Designing a minibinder against HD_2015

A methionine on a strand near the C-terminus sits at the heart of the binding site on UPF0250 protein HD_2015, from Gammaproteobacteria. An 82-residue minibinder gathers hydrophobic side chains around it. All structures and binding changes here are computed predictions, not laboratory observations.

Target sequence: MPQAINLKDLPQAKLKDLLEFPCAFTFKVVGIHREDLVEDVVAITQVHAKGDCNPRQQRSSKGTYNSVSIDIIAEHIDQIETLYLELAKITGVRMVL

Starting binder: SKELLYNILVISRKDGKTIFKNELLKGNTGELIPLQPEEIDKDEEKELVKIAKEHNGKYVKIEKKEGDVDITIYIFPIQPLQ

The predicted pose of the binder on its target:
């Protein structure tokens, strides 16, 4: 049974130590290939962030997955956390990066 | 910072079955916000891990065993943009 990661086991972060808001942030949503995945990702993103999200998609190496990239201007960390959770609920999504 | 965010992939293997889980970890509290786990096959695992590595570039890999379960963990820092 896998358990929660102990904080002592985490690597030290080398990216910016603190996000300063507003900041540009890119999500990559990876789900089972389907034609309307991009539309679902954009719809959820626009509920939680204003503006053009510049959606872009790629097919995975064996074609099993589509990855959809979207950009937001994040105004608070809670916005980023909310999008992680809501994007993950989209049918067929396997991970949100 | 108080709120280090990590994107975590947890891959558990037992009796030929592979379970993949993506999690978001708040570094300041140790709270895991798990995304729904899914059963996957070996090719799916390779595709998912490859996408994550290409998106983040940097990561830490941890391998451990808990009883008869093999666990692989990939930890990616959340990427800020400019």
């Amino acid at each position: 049974m896998p358990q929660a990661i102990n904080l002592k086991d985490l690597p030290q972060a080398k990216l910016k130590d603190l996000l300063e808001f507003p900041c540009a942030f890119t999500f990559k949503v990876v789900g089972i290939h389907r034609e309307d995945l991009v539309e679902d990702v954009v719809a959820i993103t626009q509920v939680h962030a204003k503006g053009d999200c510049n959606p872009r998609q790629q097919r995975s190496s064996k074609g099993t997955y589509n990855s959809v990239s979207i950009d937001i201007i994040a105004e608070h960390i809670d916005q980023i956390e909310t999008l992680y959770l809501e994007l993950a609920k989209i049918t067929g999504v396997r991970m949100v990066l | 910072s108080k709120e280090l965010l990590y994107n975590i992939l947890v891959i558990s293997r037992k009796d030929g079955k592979t379970i993949f889980k993506n999690e978001l970890l708040k570094g300041n509290t140790g709270e895991l916000i798990p995304l729904q786990p899914e059963e996957i096959d070996k090719d799916e695992e390779k595709e998912l891990v490859k996408i994550a590595k290409e998106h983040n570039g940097k990561y830490v890999k941890i391998e451990k065993k808990e009883g008869d379960v093999d666990i692989t963990i990939y930890i990616f820092p959340i990427q800020p943009l400019q």

That methionine, target M95, meets binder L9, F20 and N22 from the strands and L48, I51 and A52 from the helix. Each mutant carries substitutions in the binder and is compared with the parent, the best design so far.

N22Q lengthens an amide in the second strand that touches target M95 and hydrogen-bonds to the backbone of target V96. Would we regret ordering it?

Result: No, predicted binding improves, and this mutant becomes the parent. Glutamine keeps both contacts, while the pose shifts and binder K2 reaches target L18 and forms a salt bridge with target E20. Any benefit may come from that repositioning, since the local contacts do not explain it.

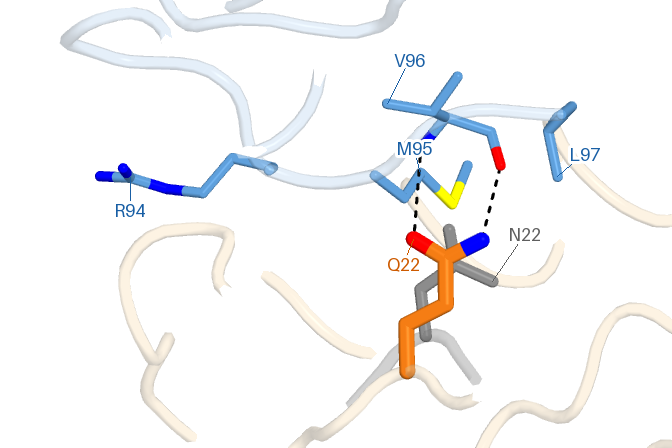
N22Q beside target R94, M95, V96 and L97, with the old side chain gray, the new one orange and target residues blue. Dashes in these pictures mark polar contacts in a single prediction; the text goes by what most predictions agree on, which may be fewer bonds.

In the first strand, binder E3 touches target F21 and I77, and binder L4 touches target A13, D17 and L18. On the binder's helix, E47 rests against target Y65. How would E3L, L4W and E47A together change the interaction?

Result: They are predicted to weaken it, so the parent stays. L3 keeps a backbone hydrogen bond to target L19 but loses target F21, W4 loses target D17, and A47 still meets target Y65. Poorer packing is plausible, but no single substitution can be blamed.

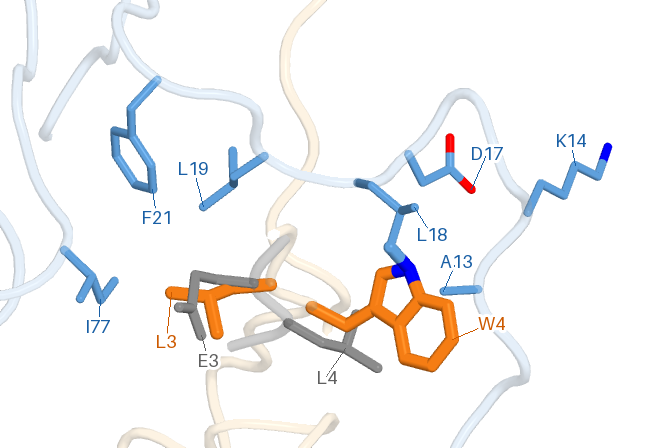
E3L and L4W with target A13, D17, L18, L19, F21 and I77.

Binder H55, on the helix, lies against target K28 and L97, while binder P77, in the fifth strand, touches target P11. Is the H55F, P77L mutant worth synthesizing for tighter binding?

Result: Likely yes; modelled binding improves, and both substitutions carry forward. F55 adds target T26, L77 trades target P11 for A13 and D17, and binder V60 gains target D9. Either new side chain could help through broader nonpolar packing.

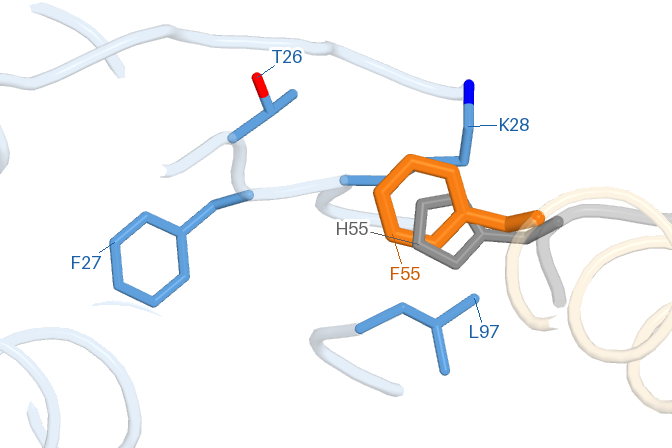
H55F beside target T26, F27, K28 and L97.

In this parent, binder E47 hydrogen-bonds to target S60 and lies against target K62 and Y65. If we introduce E47N, should we expect improvement?

Result: No, expect a large decline, and the parent stands. N47 retains only target Y65. The pose shifts, making some contacts elsewhere but breaking binder K2's salt bridge and binder E3's backbone bond. Glutamate probably supplies the reach and negative charge that suit this lysine-bearing loop; asparagine and the earlier alanine lack both.

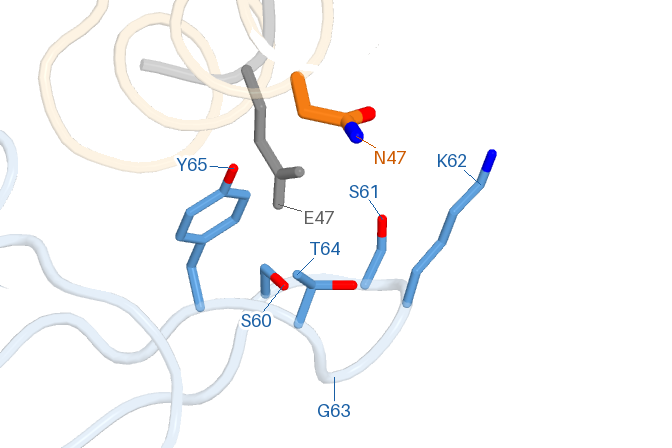
E47N beside the target stretch from S60 to Y65.

Binder I33, in the third strand, touches target E81 and L85. The helix's I51 covers target V30 and M95, and Q79, in the binder's tail, hydrogen-bonds to target D17. Would we regret ordering I33L, I51Q and Q79K together?

Result: Not really; predicted binding is about the same, and the parent is kept. L33 loses target L85, K79 loses the hydrogen bond, and Q51 exchanges target M95 for a hydrogen bond to target K28. Gains and losses may cancel.

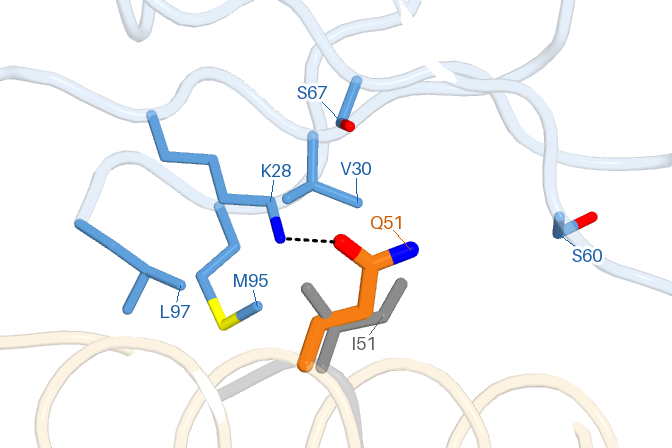
I51Q among target K28, V30, M95 and L97.

Binder S1, at the N-terminus, grazes target L19, E20 and F21, while binder I73, in the fifth strand, contacts target Q3 and I5. What would S1A with I73H do to the interaction?

Result: It is predicted to weaken greatly, and the pair is dropped. The mutant cannot be placed reliably on the target, so its contacts are unknown. A polar ring may suit target I5 poorly, though I73H is not tested alone.

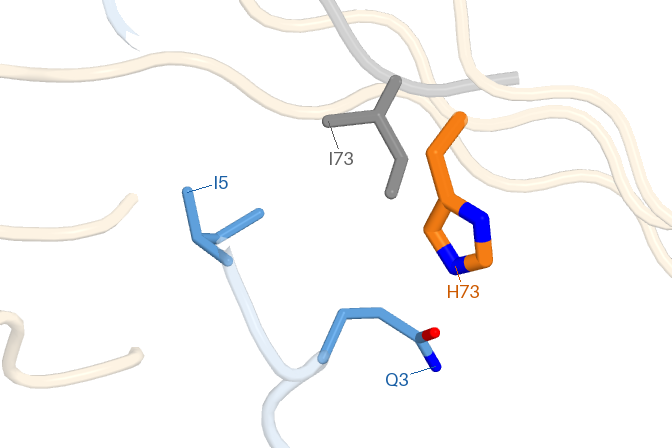
I73H near target Q3 and I5, with the mutant laid onto the parent's pose.

Binder L24, in the second strand, leans on target Y84, and binder I71, in the fifth, only brushes target Q3. Is a mutant with L24M and I71N worth making?

Result: No, it is predicted to bind far worse, and the parent stays. The binder adopts a different pose, with M24 skimming target L7 and L10 and N71 lacking a steady partner. Leucine's branched shape may suit target Y84, or isoleucine may support the binder's own sheet; the pair cannot separate these ideas.

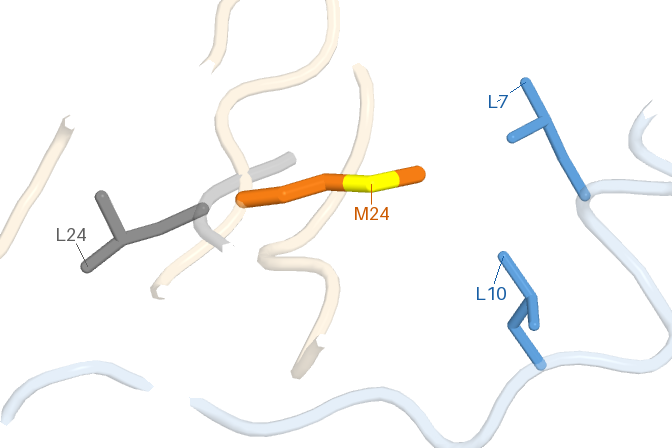
L24M near target L7 and L10, with the parent laid onto the mutant's pose.

Binder Q22 touches target M95 and bonds to the target V96 backbone. Should we expect improvement from Q22N, which restores the starting residue?

Result: No, expect no meaningful change, and Q22 stays in the parent. Asparagine makes the same contacts, while binder N7 gains target L97 and binder E47 bonds to the target T64 backbone. Either amide seems to serve, so glutamine's earlier advantage probably depends on the surrounding sequence.

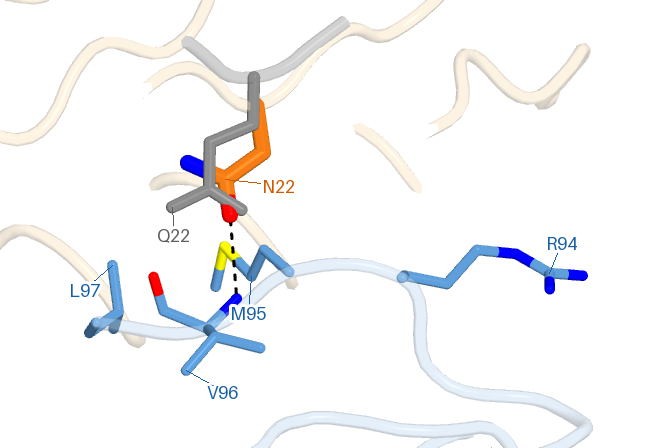
Q22N beside target R94, M95, V96 and L97.

Binder F20, in the second strand, presses on target M95, and binder I62, in the fourth, touches target D9. Would F20Y with I62H be an order to regret?

Result: Probably; computed binding is far worse, and neither is kept. Y20 leaves target M95 and merely grazes target P2, while H62 has no lasting contact. In the shifted pose, binder Q22 and L24 lose their partners and neighboring residues engage instead. The added hydroxyl may be unwelcome beside methionine, but the histidine could equally be responsible.

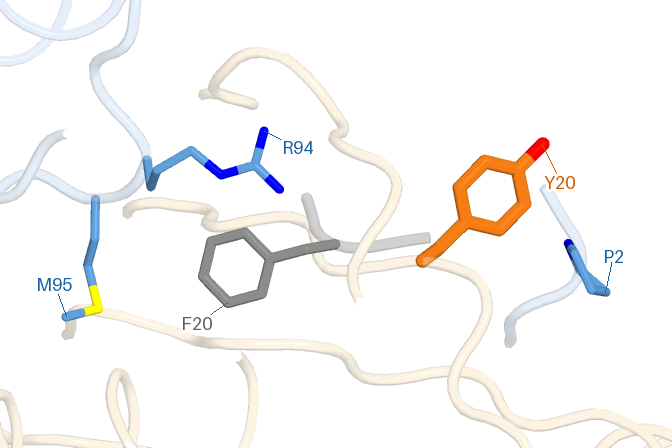
F20Y with target P2, R94 and M95.

In the loop after the helix, binder N56 brushes target L97, and binder K58 forms a salt bridge with target D17 and bonds to the target Q12 backbone. How would N56H and K58N, together with Q22N at the target M95 and V96 contact, change the interaction?

Result: They are predicted to strengthen it, and all three enter the parent. H56 settles against target L97, N22 keeps the amide contacts, and N58 gives up both of lysine's bonds. Since Q22N alone changes little, the gain probably involves the loop substitutions, perhaps through histidine's ring covering the leucine.

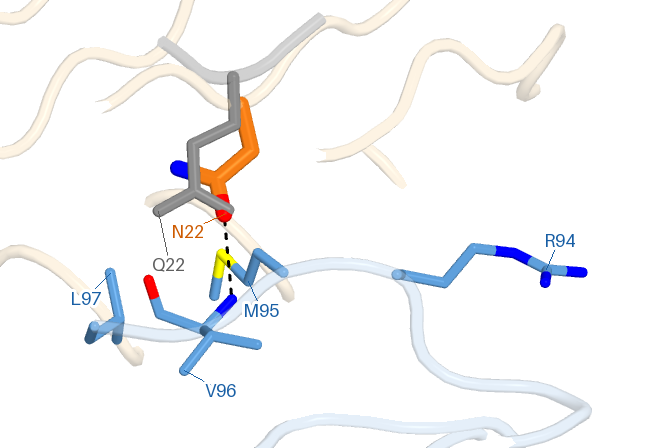
Q22N with target R94, M95, V96 and L97.

Binder L81, in the tail, lies along target A24, F25 and T26. Is L81K worth synthesizing for tighter binding?

Result: Yes, binding is predicted to improve, and this becomes the parent. K81 itself only skims target A24. Elsewhere some packing is lost, but binder L5 gains target I80, and binder N22 and the binder E23 backbone hydrogen-bond to target Y84. Lysine's preference for water may release the tail and let the strands seat better.

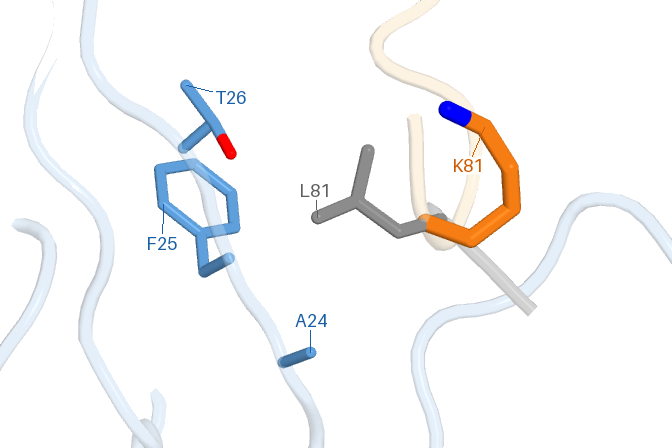
L81K beside target A24, F25 and T26.

Binder Y59, in the fourth strand, has only a glancing contact with target P11. If we remove its hydroxyl with Y59F, should the binder improve?

Result: No, expect a decline, so tyrosine stays. F59 grazes target P11 as before, which explains nothing locally. Binder K81 gains target T26, while the new contacts with target I80 and Y84 disappear, suggesting an indirect effect on seating.

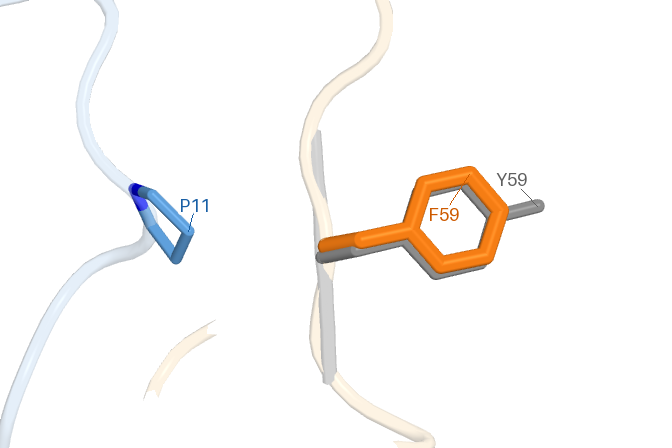
Y59F beside target P11.

Binder I62 touches target D9, and binder Q79 hydrogen-bonds to target D17. Would we regret ordering I62V with Q79P?

Result: Not really; modelled binding is about unchanged, and the parent remains. The smaller V62 still reaches target D9. P79 loses the hydrogen bond, while binder K64 gains one to the target A4 backbone. As with Q79K, the bond to target D17 looks dispensable or readily offset.

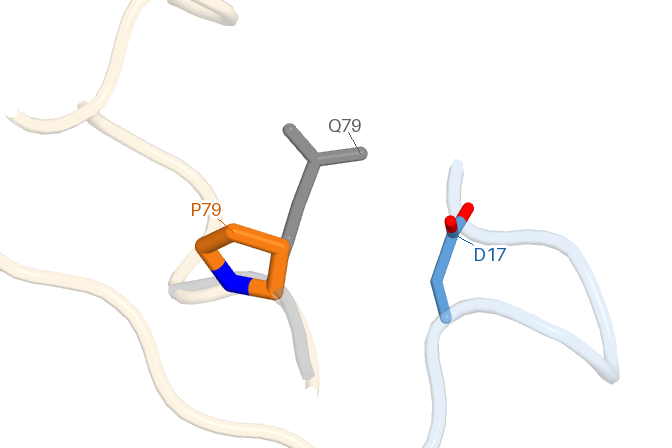
Q79P beside target D17.

Binder L4 sits against target A13 and L18. How would L4F change the interaction?

Result: It is expected to weaken it, and leucine is retained. F4 keeps both partners, but binder L5 loses target I80, and binder N22 and E23 lose their bonds to target Y84. A bulky ring may disturb the strand's fit, which would also agree with the mutant containing L4W.

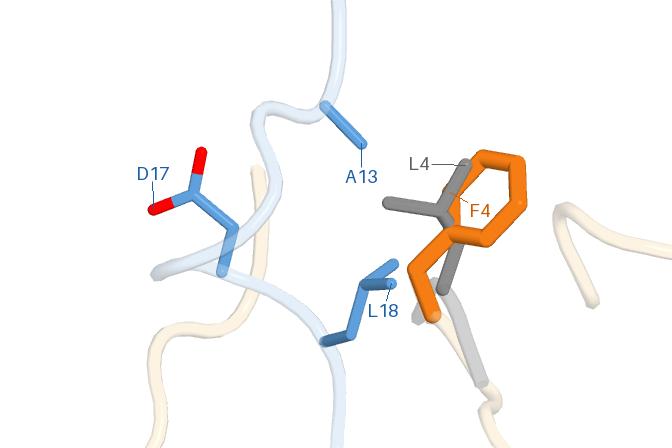
L4F beside target A13, D17 and L18.

Binder F55 covers target T26, K28 and L97. Is the smaller, polar F55N worth making for tighter binding?

Result: Probably not; predicted binding looks unchanged, and the parent keeps F55. N55 loses target T26 but holds target K28 and L97. The ring seems unnecessary here, hinting that P77L contributes to the earlier joint gain, although it is never isolated.

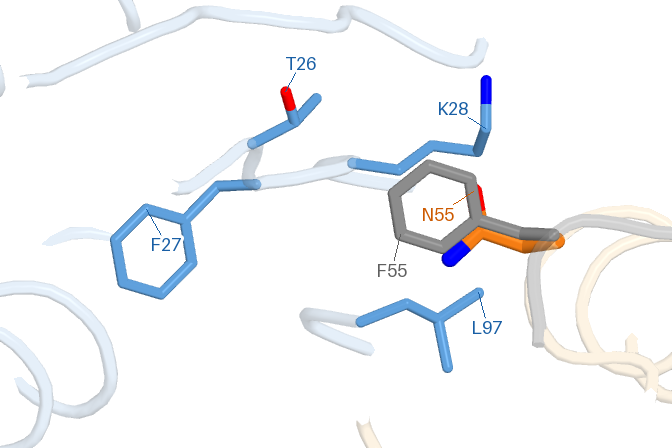
F55N beside target T26, F27, K28 and L97.

Binder N22 now touches target M95 and hydrogen-bonds to target Y84 and the target V96 backbone. Should we expect N22E to improve the binder?

Result: No, expect a large decline, so asparagine stays. E22 finds no steady partner, the pose shifts, and binder K2 and E3 lose contacts with target L18 to E20. Asparagine and glutamine can both donate a hydrogen bond, whereas glutamate cannot, and its charge is probably costly to bury beside methionine.

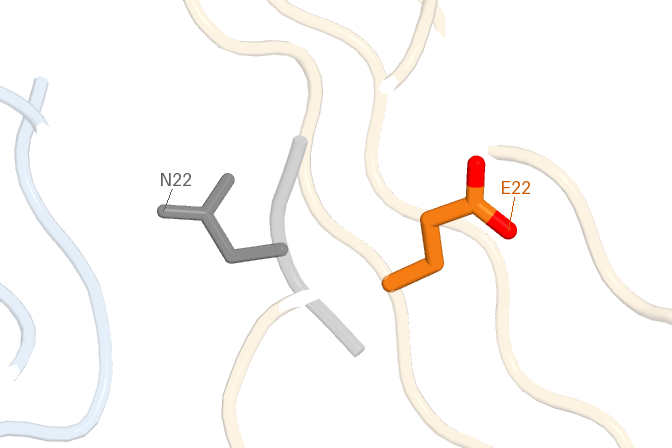
N22E with the parent laid onto the mutant's pose and no target residue near enough to draw.

The best design is the parent established by L81K, predicted to bind far better than the start, with a confidently modelled interface. It carries H55F, N56H, K58N, P77L and L81K, with position 22 back at asparagine.

Final binder: SKELLYNILVISRKDGKTIFKNELLKGNTGELIPLQPEEIDKDEEKELVKIAKEFHGNYVKIEKKEGDVDITIYIFLIQPKQ

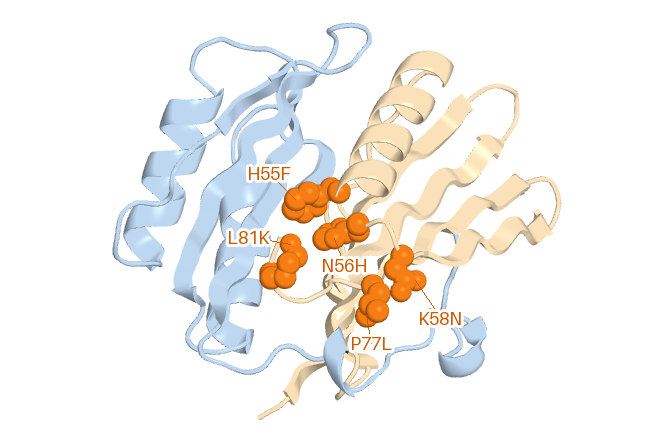
The final complex, with the target pale blue, the binder pale orange and side chains that differ from the start as orange spheres.

The predictions favor a binder that surrounds target M95 with nonpolar side chains, here L9, F20, L48 and I51, although a mutant containing I51Q is tolerated. They favor a neutral amide at binder position 22 for the target V96 backbone, and glutamate at 47 for the target's S60 to T64 loop. Leucine at binder position 4 and tyrosine at 59 are preferred, and both accompany hydrogen bonds to target Y84. Lysine beats leucine at binder position 81, while 55 and 79 appear permissive.

The predictions argue against an acid at binder position 22, a short neutral residue at 47 and an aromatic ring at 4. With less certainty, because the substitutions come in pairs, they also favor keeping binder F20 and L24 and avoiding polar replacements at 62, 71 and 73.